# Nanobody variants against a DUF4258 domain-containing protein

The target is a DUF4258 domain-containing protein from Gammaproteobacteria.

Target sequence: MRPDCSSVIFSGHAVTRMFERSITKEEVMKAVALGEVIRFYPDDRPHPSYLMLWKGQGRVLHVVLARDEGTGACYIITVYQPSLEIWDSDYRNRRK

Starting nanobody, numbered sequentially along the chain: QVQLQESGGGLVQPGGSLRLSCAASGFTIGDYPMYWVRQAPEKGLEWVSTIFSGGGNPYYKDSVKGRFTVSRDNAKNTLYLQMNSLKPEDAAQYYCATINYEGVRDYYRGQGTQVTVSS

Folding the sequences together gives this model.
């Protein structure tokens, strides 16, 4: 299941996190287009949300986005590099 | 330590107004989506409003749209819910909440504040 974003909108918070973490808009757009959906929250309000996993160029990213089902717009909530302190080595499941 | 404390509830007549406050500590409210939810007796938790980090237009449950306004004051680290034209159906325990999306998805809410609308 993919979010199928017709447009991608970056929140001010997401832009701040990208700057602090040296994550480019290009990387985020690749994660949205090509990444794997590892969590889907259909009951989130106002919009369903997704946790995307993307691996590229020695980087692993998690991108959290919400998709407005009425318009197809995807709002980037935050972006981070997942820590192995929290996630398993595949970055898909949290450690026990 | 993340903490949220709601206040401003009370007893009002139908058509009246109340302003709820949610004081936050342990995090910066401007950095996280903030939510208002409510729970009436014998009912589940009901979403009321969301204001996303970084601004933008807030979202409201249809039945409160036009009557409720969510806002925040980043200098006071405080979230507000202005409730106008209150109806008996709005009576509930109101909670502010947030979700930490980074890492483990953690939900935080306060103890709530009671809104009672007498008919």
């Amino acid at each position: 299941m993919r979010p199928d974003c017709s447009s991608v909108i970056f929140s001010g918070h997401a832009v701040t996190r990208m700057f602090e973490r040296s994550i480019t808009k290009e990387e985020v757009m690749k994660a949205v287009a090509l990444g794997e959906v590892i969590r889907f929250y259909p009951d989130d309000r106002p919009h369903p949300s997704y946790l995307m996993l993307w691996k590229g160029q020695g980087r692993v990213l998690h991108v959290v986005l919400a998709r407005d089902e009425g318009t197809g717009a995807c709002y980037i909530i935050t972006v981070y590099q997942p820590s192995l302190e929290i996630w398993d080595s595949d970055y898909r499941n949290r450690r026990k | 330590q993340v903490q949220l404390q709601e206040s401003g509830g009370g007893l009002v007549q139908p058509g009246g107004s109340l302003r709820l406050s949610c004081a936050a500590s342990g995090f910066t409210i401007g950095d996280y989506p903030m939510y208002w939810v409510r729970q009436a007796p014998e009912k589940g938790l009901e979403w009321v409003s969301t204001i996303f980090s970084g601004g933008g237009n807030p979202y409201y449950k249809d039945s409160v749209k036009g009557r409720f306004t969510v806002s925040r004051d980043n200098a006071k680290n405080t979230l507000y819910l202005q409730m106008n034209s209150l109806k008996p159906e709005d009576a509930a325990q109101y909670y502010c909440a947030t979700i930490n999306y980074e890492g483990v998805r953690d939900y935080y809410r306060g103890q709530g504040t009671q809104v009672t609308v007498s008919s």

Every structure and outcome here is a computed prediction, not a lab measurement.

## Trial 1: Ser53 to Gly, Glu102 to Asp

Changing the binder's Ser53 to Gly and Glu102 to Asp is predicted to be about binding-neutral, so the starting design remains the parent sequence. In CDR3, Asp102 keeps the salt bridge to target Arg21 and the hydrogen bond to Thr78, and adds bonds to Arg17 and His13. Lost packing may offset this, since position 102 leaves target Tyr80 and position 53, in CDR2, leaves His13.

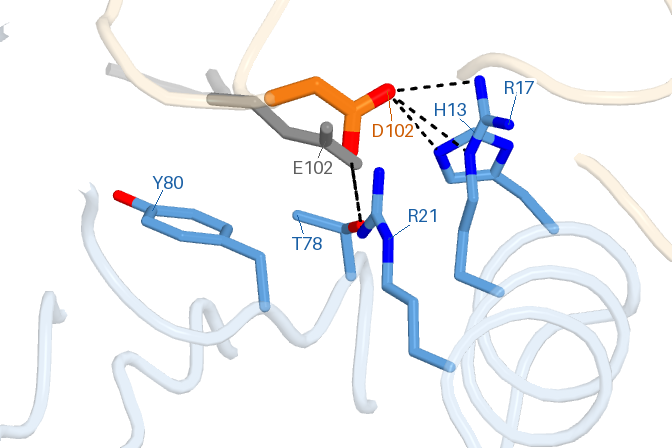
Glu102 to Asp, with the old side chain gray, the new one orange, and target His13, Arg17, Arg21, Thr78 and Tyr80 blue. Only one of the repeated predictions is pictured each time, with dashes for its possible hydrogen bonds; the text goes by what most predictions agree on, which may be fewer bonds.

## Trial 2: Phe52 to Asn, Ser53 to Val, Arg105 to Lys

These edits render the modelled binder less sticky toward the target. In the parent sequence, Phe52 rests on target Pro46 and Ser53 on His13, while Arg105 lies against target Tyr41 and pairs with Asp44. The variant has no reliable placement, so the share of each edit is unclear.

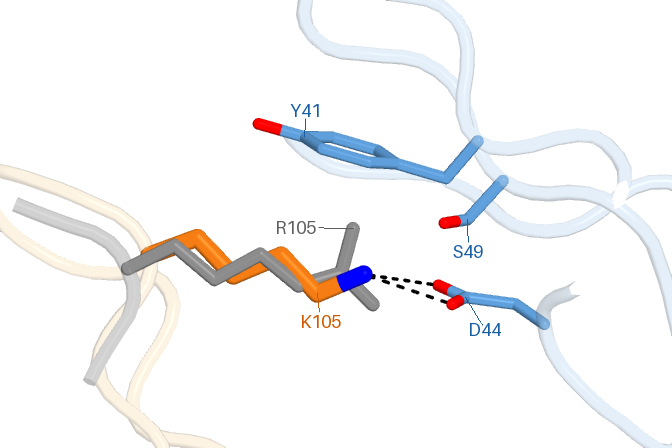
Arg105 to Lys near target Tyr41, Asp44 and Ser49.

## Trial 3: Pro33 to Leu, Glu102 to Tyr, Gly103 to Asp

So here's the deal with this variant: it is predicted to bind worse. Its pose is uncertain, but tyrosine cannot replace the salt bridge from Glu102 to target Arg21. The other edits may disturb Pro33's contact with target Ile77 and Gly103's backbone hydrogen bond to Tyr80.

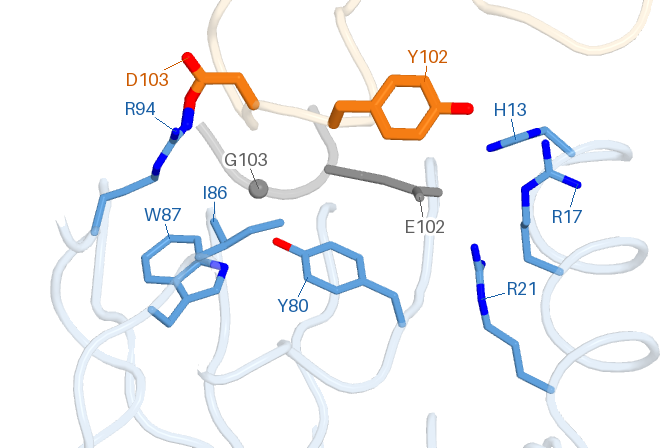
Glu102 to Tyr and Gly103 to Asp near target Arg17, Arg21, Tyr80 and Trp87.

## Trial 4: Tyr35 to Glu, Arg105 to Tyr

In this binder, the pair sharply reduces predicted binding. Tyr35 only grazes target Arg45, whereas Arg105 forms a salt bridge with target Asp44. Losing that charge pair is a plausible cause, though there is no dependable complex to check.

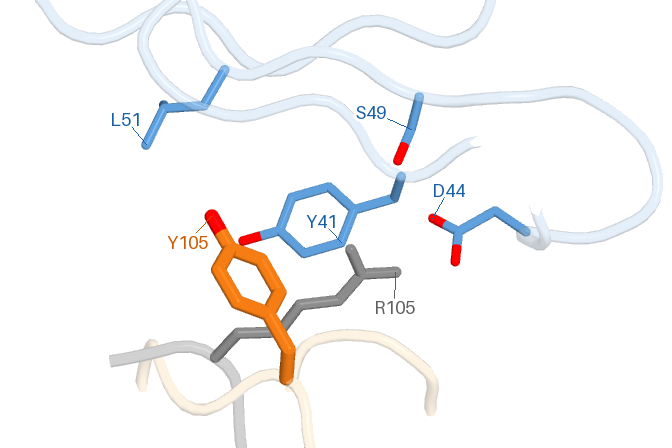
Arg105 to Tyr, overlaid on the parent's pose, near target Tyr41, Asp44, Ser49 and Leu51.

## Trial 5: Tyr59 to Gln, Glu102 to Met

Together these edits are a loss for predicted binding. They remove a CDR2 ring that sits against target Pro46 and His47, along with the carboxylate facing target Arg21. Either could matter, and the new contacts cannot be assigned with confidence.

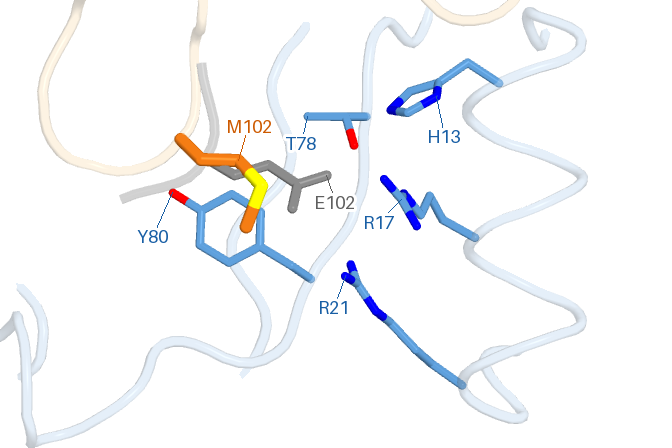
Glu102 to Met near target His13, Arg17, Arg21, Thr78 and Tyr80.

## Trial 6: Tyr101 to Phe, Glu102 to Arg

This pair is expected to make the binder less sticky. Phenylalanine retains the ring that Tyr101 lays on target Val64 and Ile77, but arginine reverses the charge beside target Arg21. Repulsion seems the likelier problem, although the variant's position is unresolved.

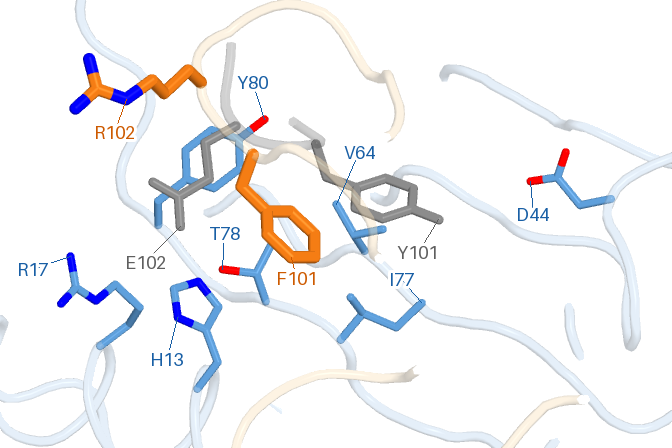
Tyr101 to Phe and Glu102 to Arg near target Arg17, Asp44, Val64 and Ile77.

## Trial 7: Asp31 to Glu, Phe52 to Thr, Glu102 to Asp

Here's the deal with this combination: it is predicted to bind better, and it becomes the parent sequence. Asp102 pairs with target Arg17 as well as Arg21. Elsewhere, binder Thr50 gains a hydrogen bond to the backbone of target Arg45, the Gly103 backbone bonds to target Trp87, and Asp106 pairs with target Arg94.

These gains apparently outweigh Glu31 losing the bond to target His13 and Thr52 leaving Pro46. Asp102 also appears in the neutral first trial, so it cannot take sole credit.

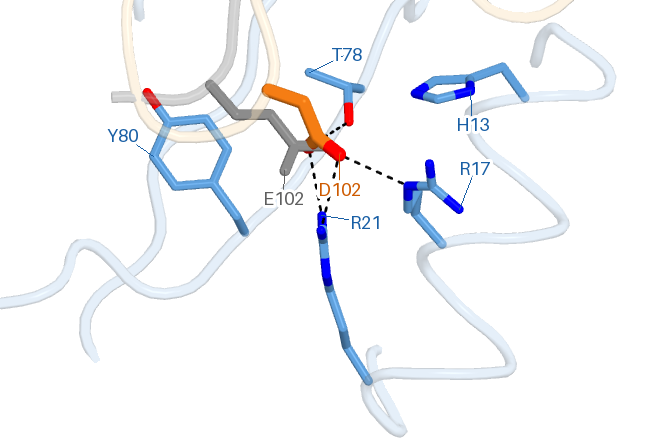
Glu102 to Asp near target His13, Arg17, Arg21, Thr78 and Tyr80.

## Trial 8: Ser53 to Asn, Asp102 to Phe

In the new parent sequence, these edits greatly reduce computed binding. Ser53 now only brushes target His13, so suspicion falls on Phe102, which cannot pair with target Arg17 and Arg21. No trustworthy pose is available to confirm this.

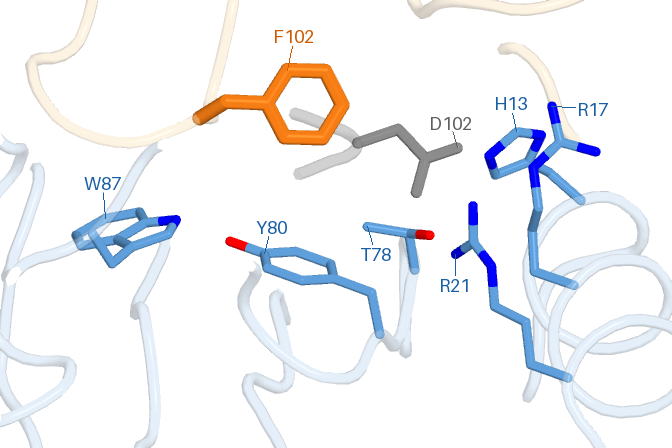
Asp102 to Phe, overlaid on the parent's pose, near target His13, Arg17, Arg21 and Thr78.

## Trial 9: Pro33 to Asn, Tyr107 to Glu

This pair is a gain for predicted binding, and both edits carry forward. Neither position 33 in CDR1 nor position 107 in CDR3 touches the target consistently, before or after, so the contacts do not explain the result.

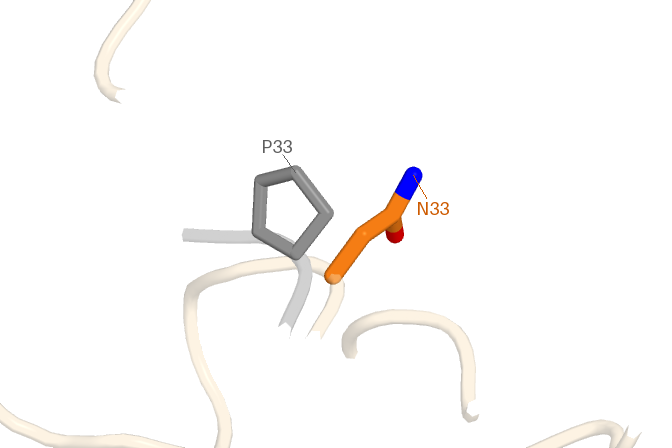
Pro33 to Asn, with no target residue close enough to draw.

## Trial 10: Tyr101 to Met, Asp102 to Ser

These edits leave the modelled binder far less sticky. In the parent sequence, Tyr101 covers target Val64 and Ile77 and hydrogen-bonds to Asp44. Methionine lacks both ring and hydroxyl, and serine offers target Arg17 and Arg21 no charge. Both losses may contribute, though the variant cannot be placed reliably.

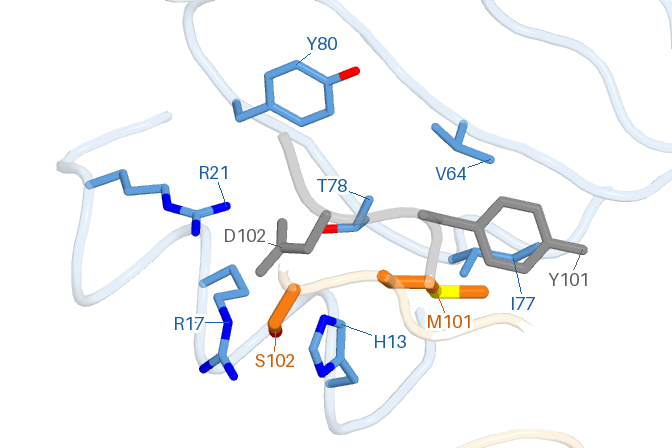
Tyr101 to Met and Asp102 to Ser, overlaid on the parent's pose, near target Arg17, Arg21, Val64 and Ile77.

## Trial 11: Tyr59 to Leu, Val104 to Tyr, Arg105 to Val

The deal with this variant is that it is predicted to bind much worse. The edits alter residues resting on target Pro46 (Tyr59), Ile86 and Arg94 (Val104), and Tyr41 (Arg105). The new arrangement is uncertain, but valine cannot form Arg105's salt bridge to target Asp44, which probably adds to the cost.

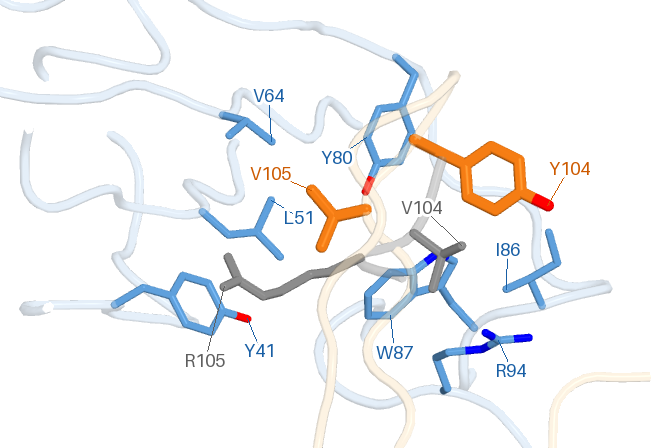
Arg105 to Val and Val104 to Tyr near target Tyr41, Ile86, Trp87 and Arg94.

## Trial 12: Thr50 to Glu, Val104 to Asp

In this binder, the added acids strongly reduce expected binding. Thr50 sits against target Pro46 and bonds to the Arg45 backbone, while Val104 leans on target Ile86 and Arg94. Partly burying carboxylates there could be costly even with arginines nearby, though no convincing pose emerges.

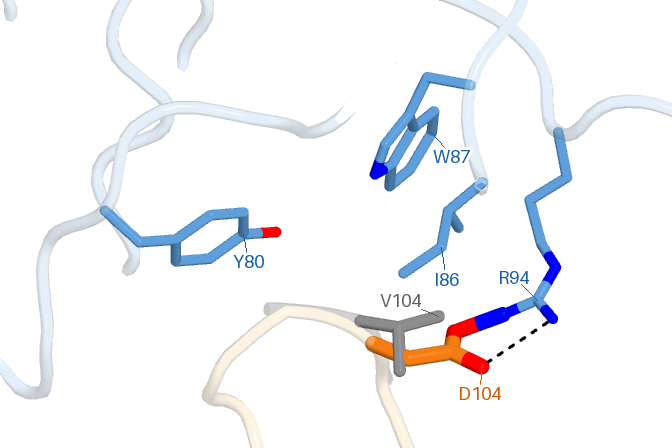
Val104 to Asp near target Tyr80, Ile86, Trp87 and Arg94.

## Trial 13: Asn100 to Lys, Val104 to Gly

This pair is a loss for predicted binding. Position 100 makes no lasting target contact with either side chain, and Gly104 gives up valine's packing against target Ile86 and Arg94. The effect seems to spread along CDR3: Tyr101 loses its hydrogen bond to target Asp44, and Asp102 loses its salt bridges to Arg17 and Arg21.

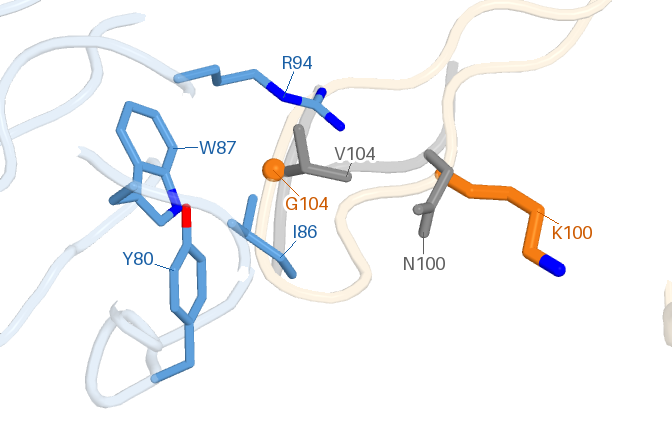
Val104 to Gly and Asn100 to Lys, shown with target Tyr80, Ile86, Trp87 and Arg94.

## Trial 14: Arg105 to Ile, Asp106 to Tyr

These edits render the binder much less sticky in the prediction. Arg105 pairs with target Asp44 and Asp106 with target Arg94, and neither replacement is charged. Lost charge complementarity is the natural inference, although the bound geometry is unsettled.

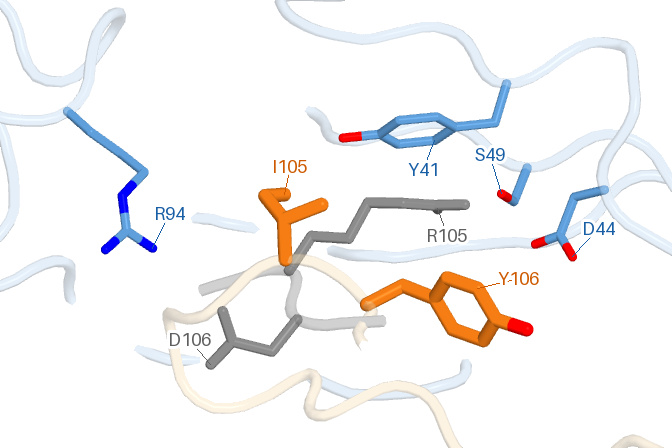
Arg105 to Ile and Asp106 to Tyr near target Tyr41, Asp44, Ser49 and Arg94.

## Trial 15: Asp102 to Phe, Gly103 to Val

So here's the deal with this pair: the computed binding is far worse. Phe102 again removes the acid facing target Arg17 and Arg21. Branched valine may also hinder the backbone shape that lets Gly103 bond to target Trp87, but without a credible pose this remains a guess.

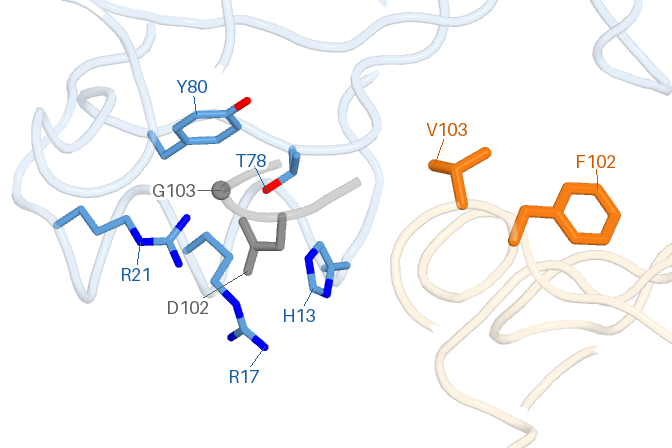
Asp102 to Phe and Gly103 to Val, overlaid on the parent's pose, near target Arg17, Arg21, Thr78 and Tyr80.

## Trial 16: Glu31 to Asp, Val104 to Gly

In this binder, these edits boost predicted binding, and the variant becomes the parent sequence. Asp31, the starting residue, recovers its backbone hydrogen bond to target His13. Gly104 only skims the target, but neighbouring Arg105 gains a backbone hydrogen bond to target Arg94.

Trial 13 makes the same glycine edit in the same parent sequence, so the opposite outcomes point to the accompanying edits. Whether glycine helps alone is untested.

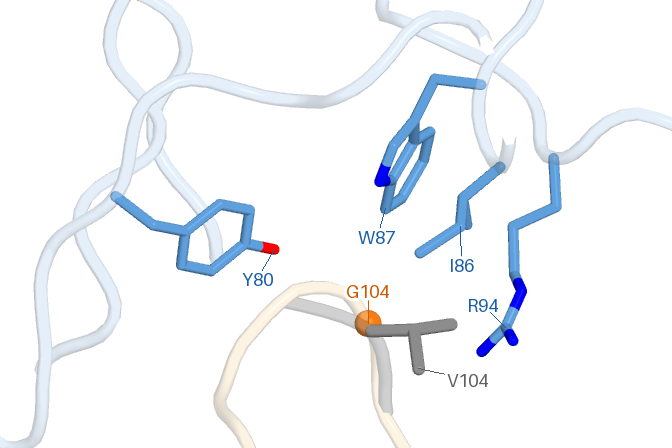
Val104 to Gly near target Tyr80, Ile86, Trp87 and Arg94.

## Trial 17: Thr50 to Trp, Gly104 to Trp

The tryptophans are a large loss for predicted binding. Trp104 does lie against target Ile86, Trp87 and Arg94, and Trp50 against Arg45. However, binder positions 47 and 50 both leave target Pro46, and Asp31 and Asp102 lose their hydrogen bonds to target His13. The bulk may buy local contact at the expense of the overall fit.

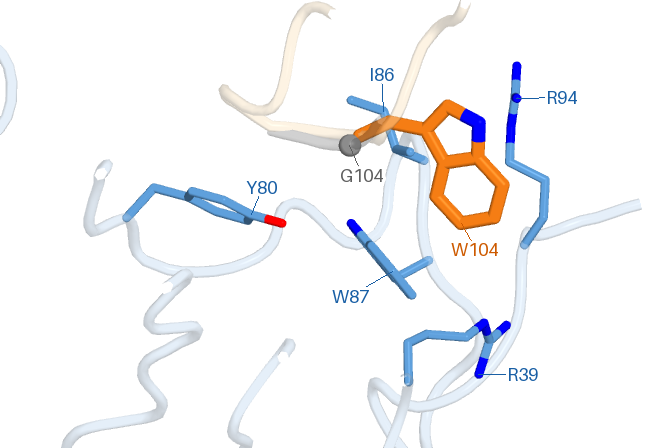
Gly104 to Trp near target Arg39, Tyr80, Ile86, Trp87 and Arg94.

## Trial 18: Asp102 to Ile, Gly103 to Asp

This pair makes the modelled binder far less sticky. Ile102 hardly reaches target Arg17 and Arg21, and Asp103 sits against hydrophobic target Ile86 instead of bonding to Trp87. Binder Arg105 also loses its backbone bond to target Arg94. An acid one position along apparently cannot stand in for Asp102.

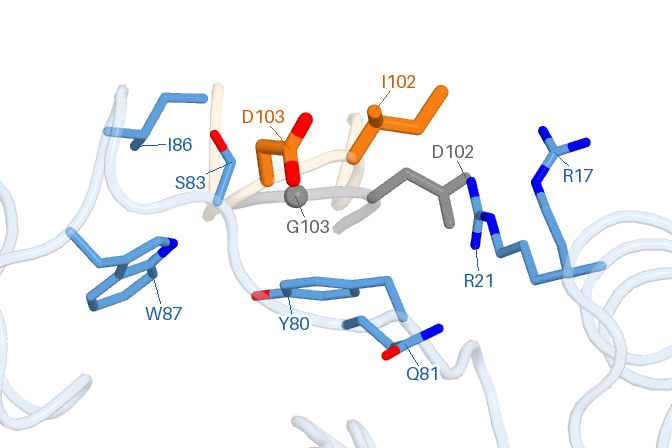
Asp102 to Ile and Gly103 to Asp near target Arg17, Arg21, Ile86 and Trp87.

## What the predictions favor

The best design overall comes from trial 16: QVQLQESGGGLVQPGGSLRLSCAASGFTIGDYNMYWVRQAPEKGLEWVSTITSGGGNPYYKDSVKGRFTVSRDNAKNTLYLQMNSLKPEDAAQYYCATINYDGGRDEYRGQGTQVTVSS

It differs from the start by Pro33 to Asn, Phe52 to Thr, Glu102 to Asp, Val104 to Gly and Tyr107 to Glu. It is predicted to bind far better than the start, with a confidently modelled interface.

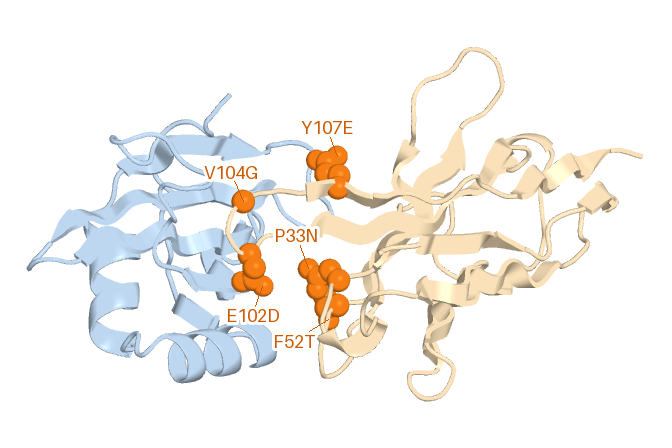
The final complex, with the target pale blue, the binder pale orange, and side chains that differ from the start as orange spheres.

The predictions favor an interface carried mainly by CDR3. Position 102 suits an acid, with aspartate reaching target Arg17, Arg21, His13 and Thr78. Beside it, Tyr101 supplies a ring for target Val64 and Ile77 and a hydrogen bond to Asp44, while Gly103 bonds through its backbone to target Trp87. Arg105 and Asp106 complement target Asp44 and Arg94, respectively. Outside that loop, binder Trp47, Thr50 and Tyr59 gather around target Pro46, and Asp31 makes a backbone bond to target His13.

The predictions disfavor variants that remove the acid at 102, replace Gly103 or Arg105, or put bulky aromatic or acidic side chains at 50 and 104, where the best design has threonine and glycine. Because every trial combines edits, these preferences are inferred from the series as a whole.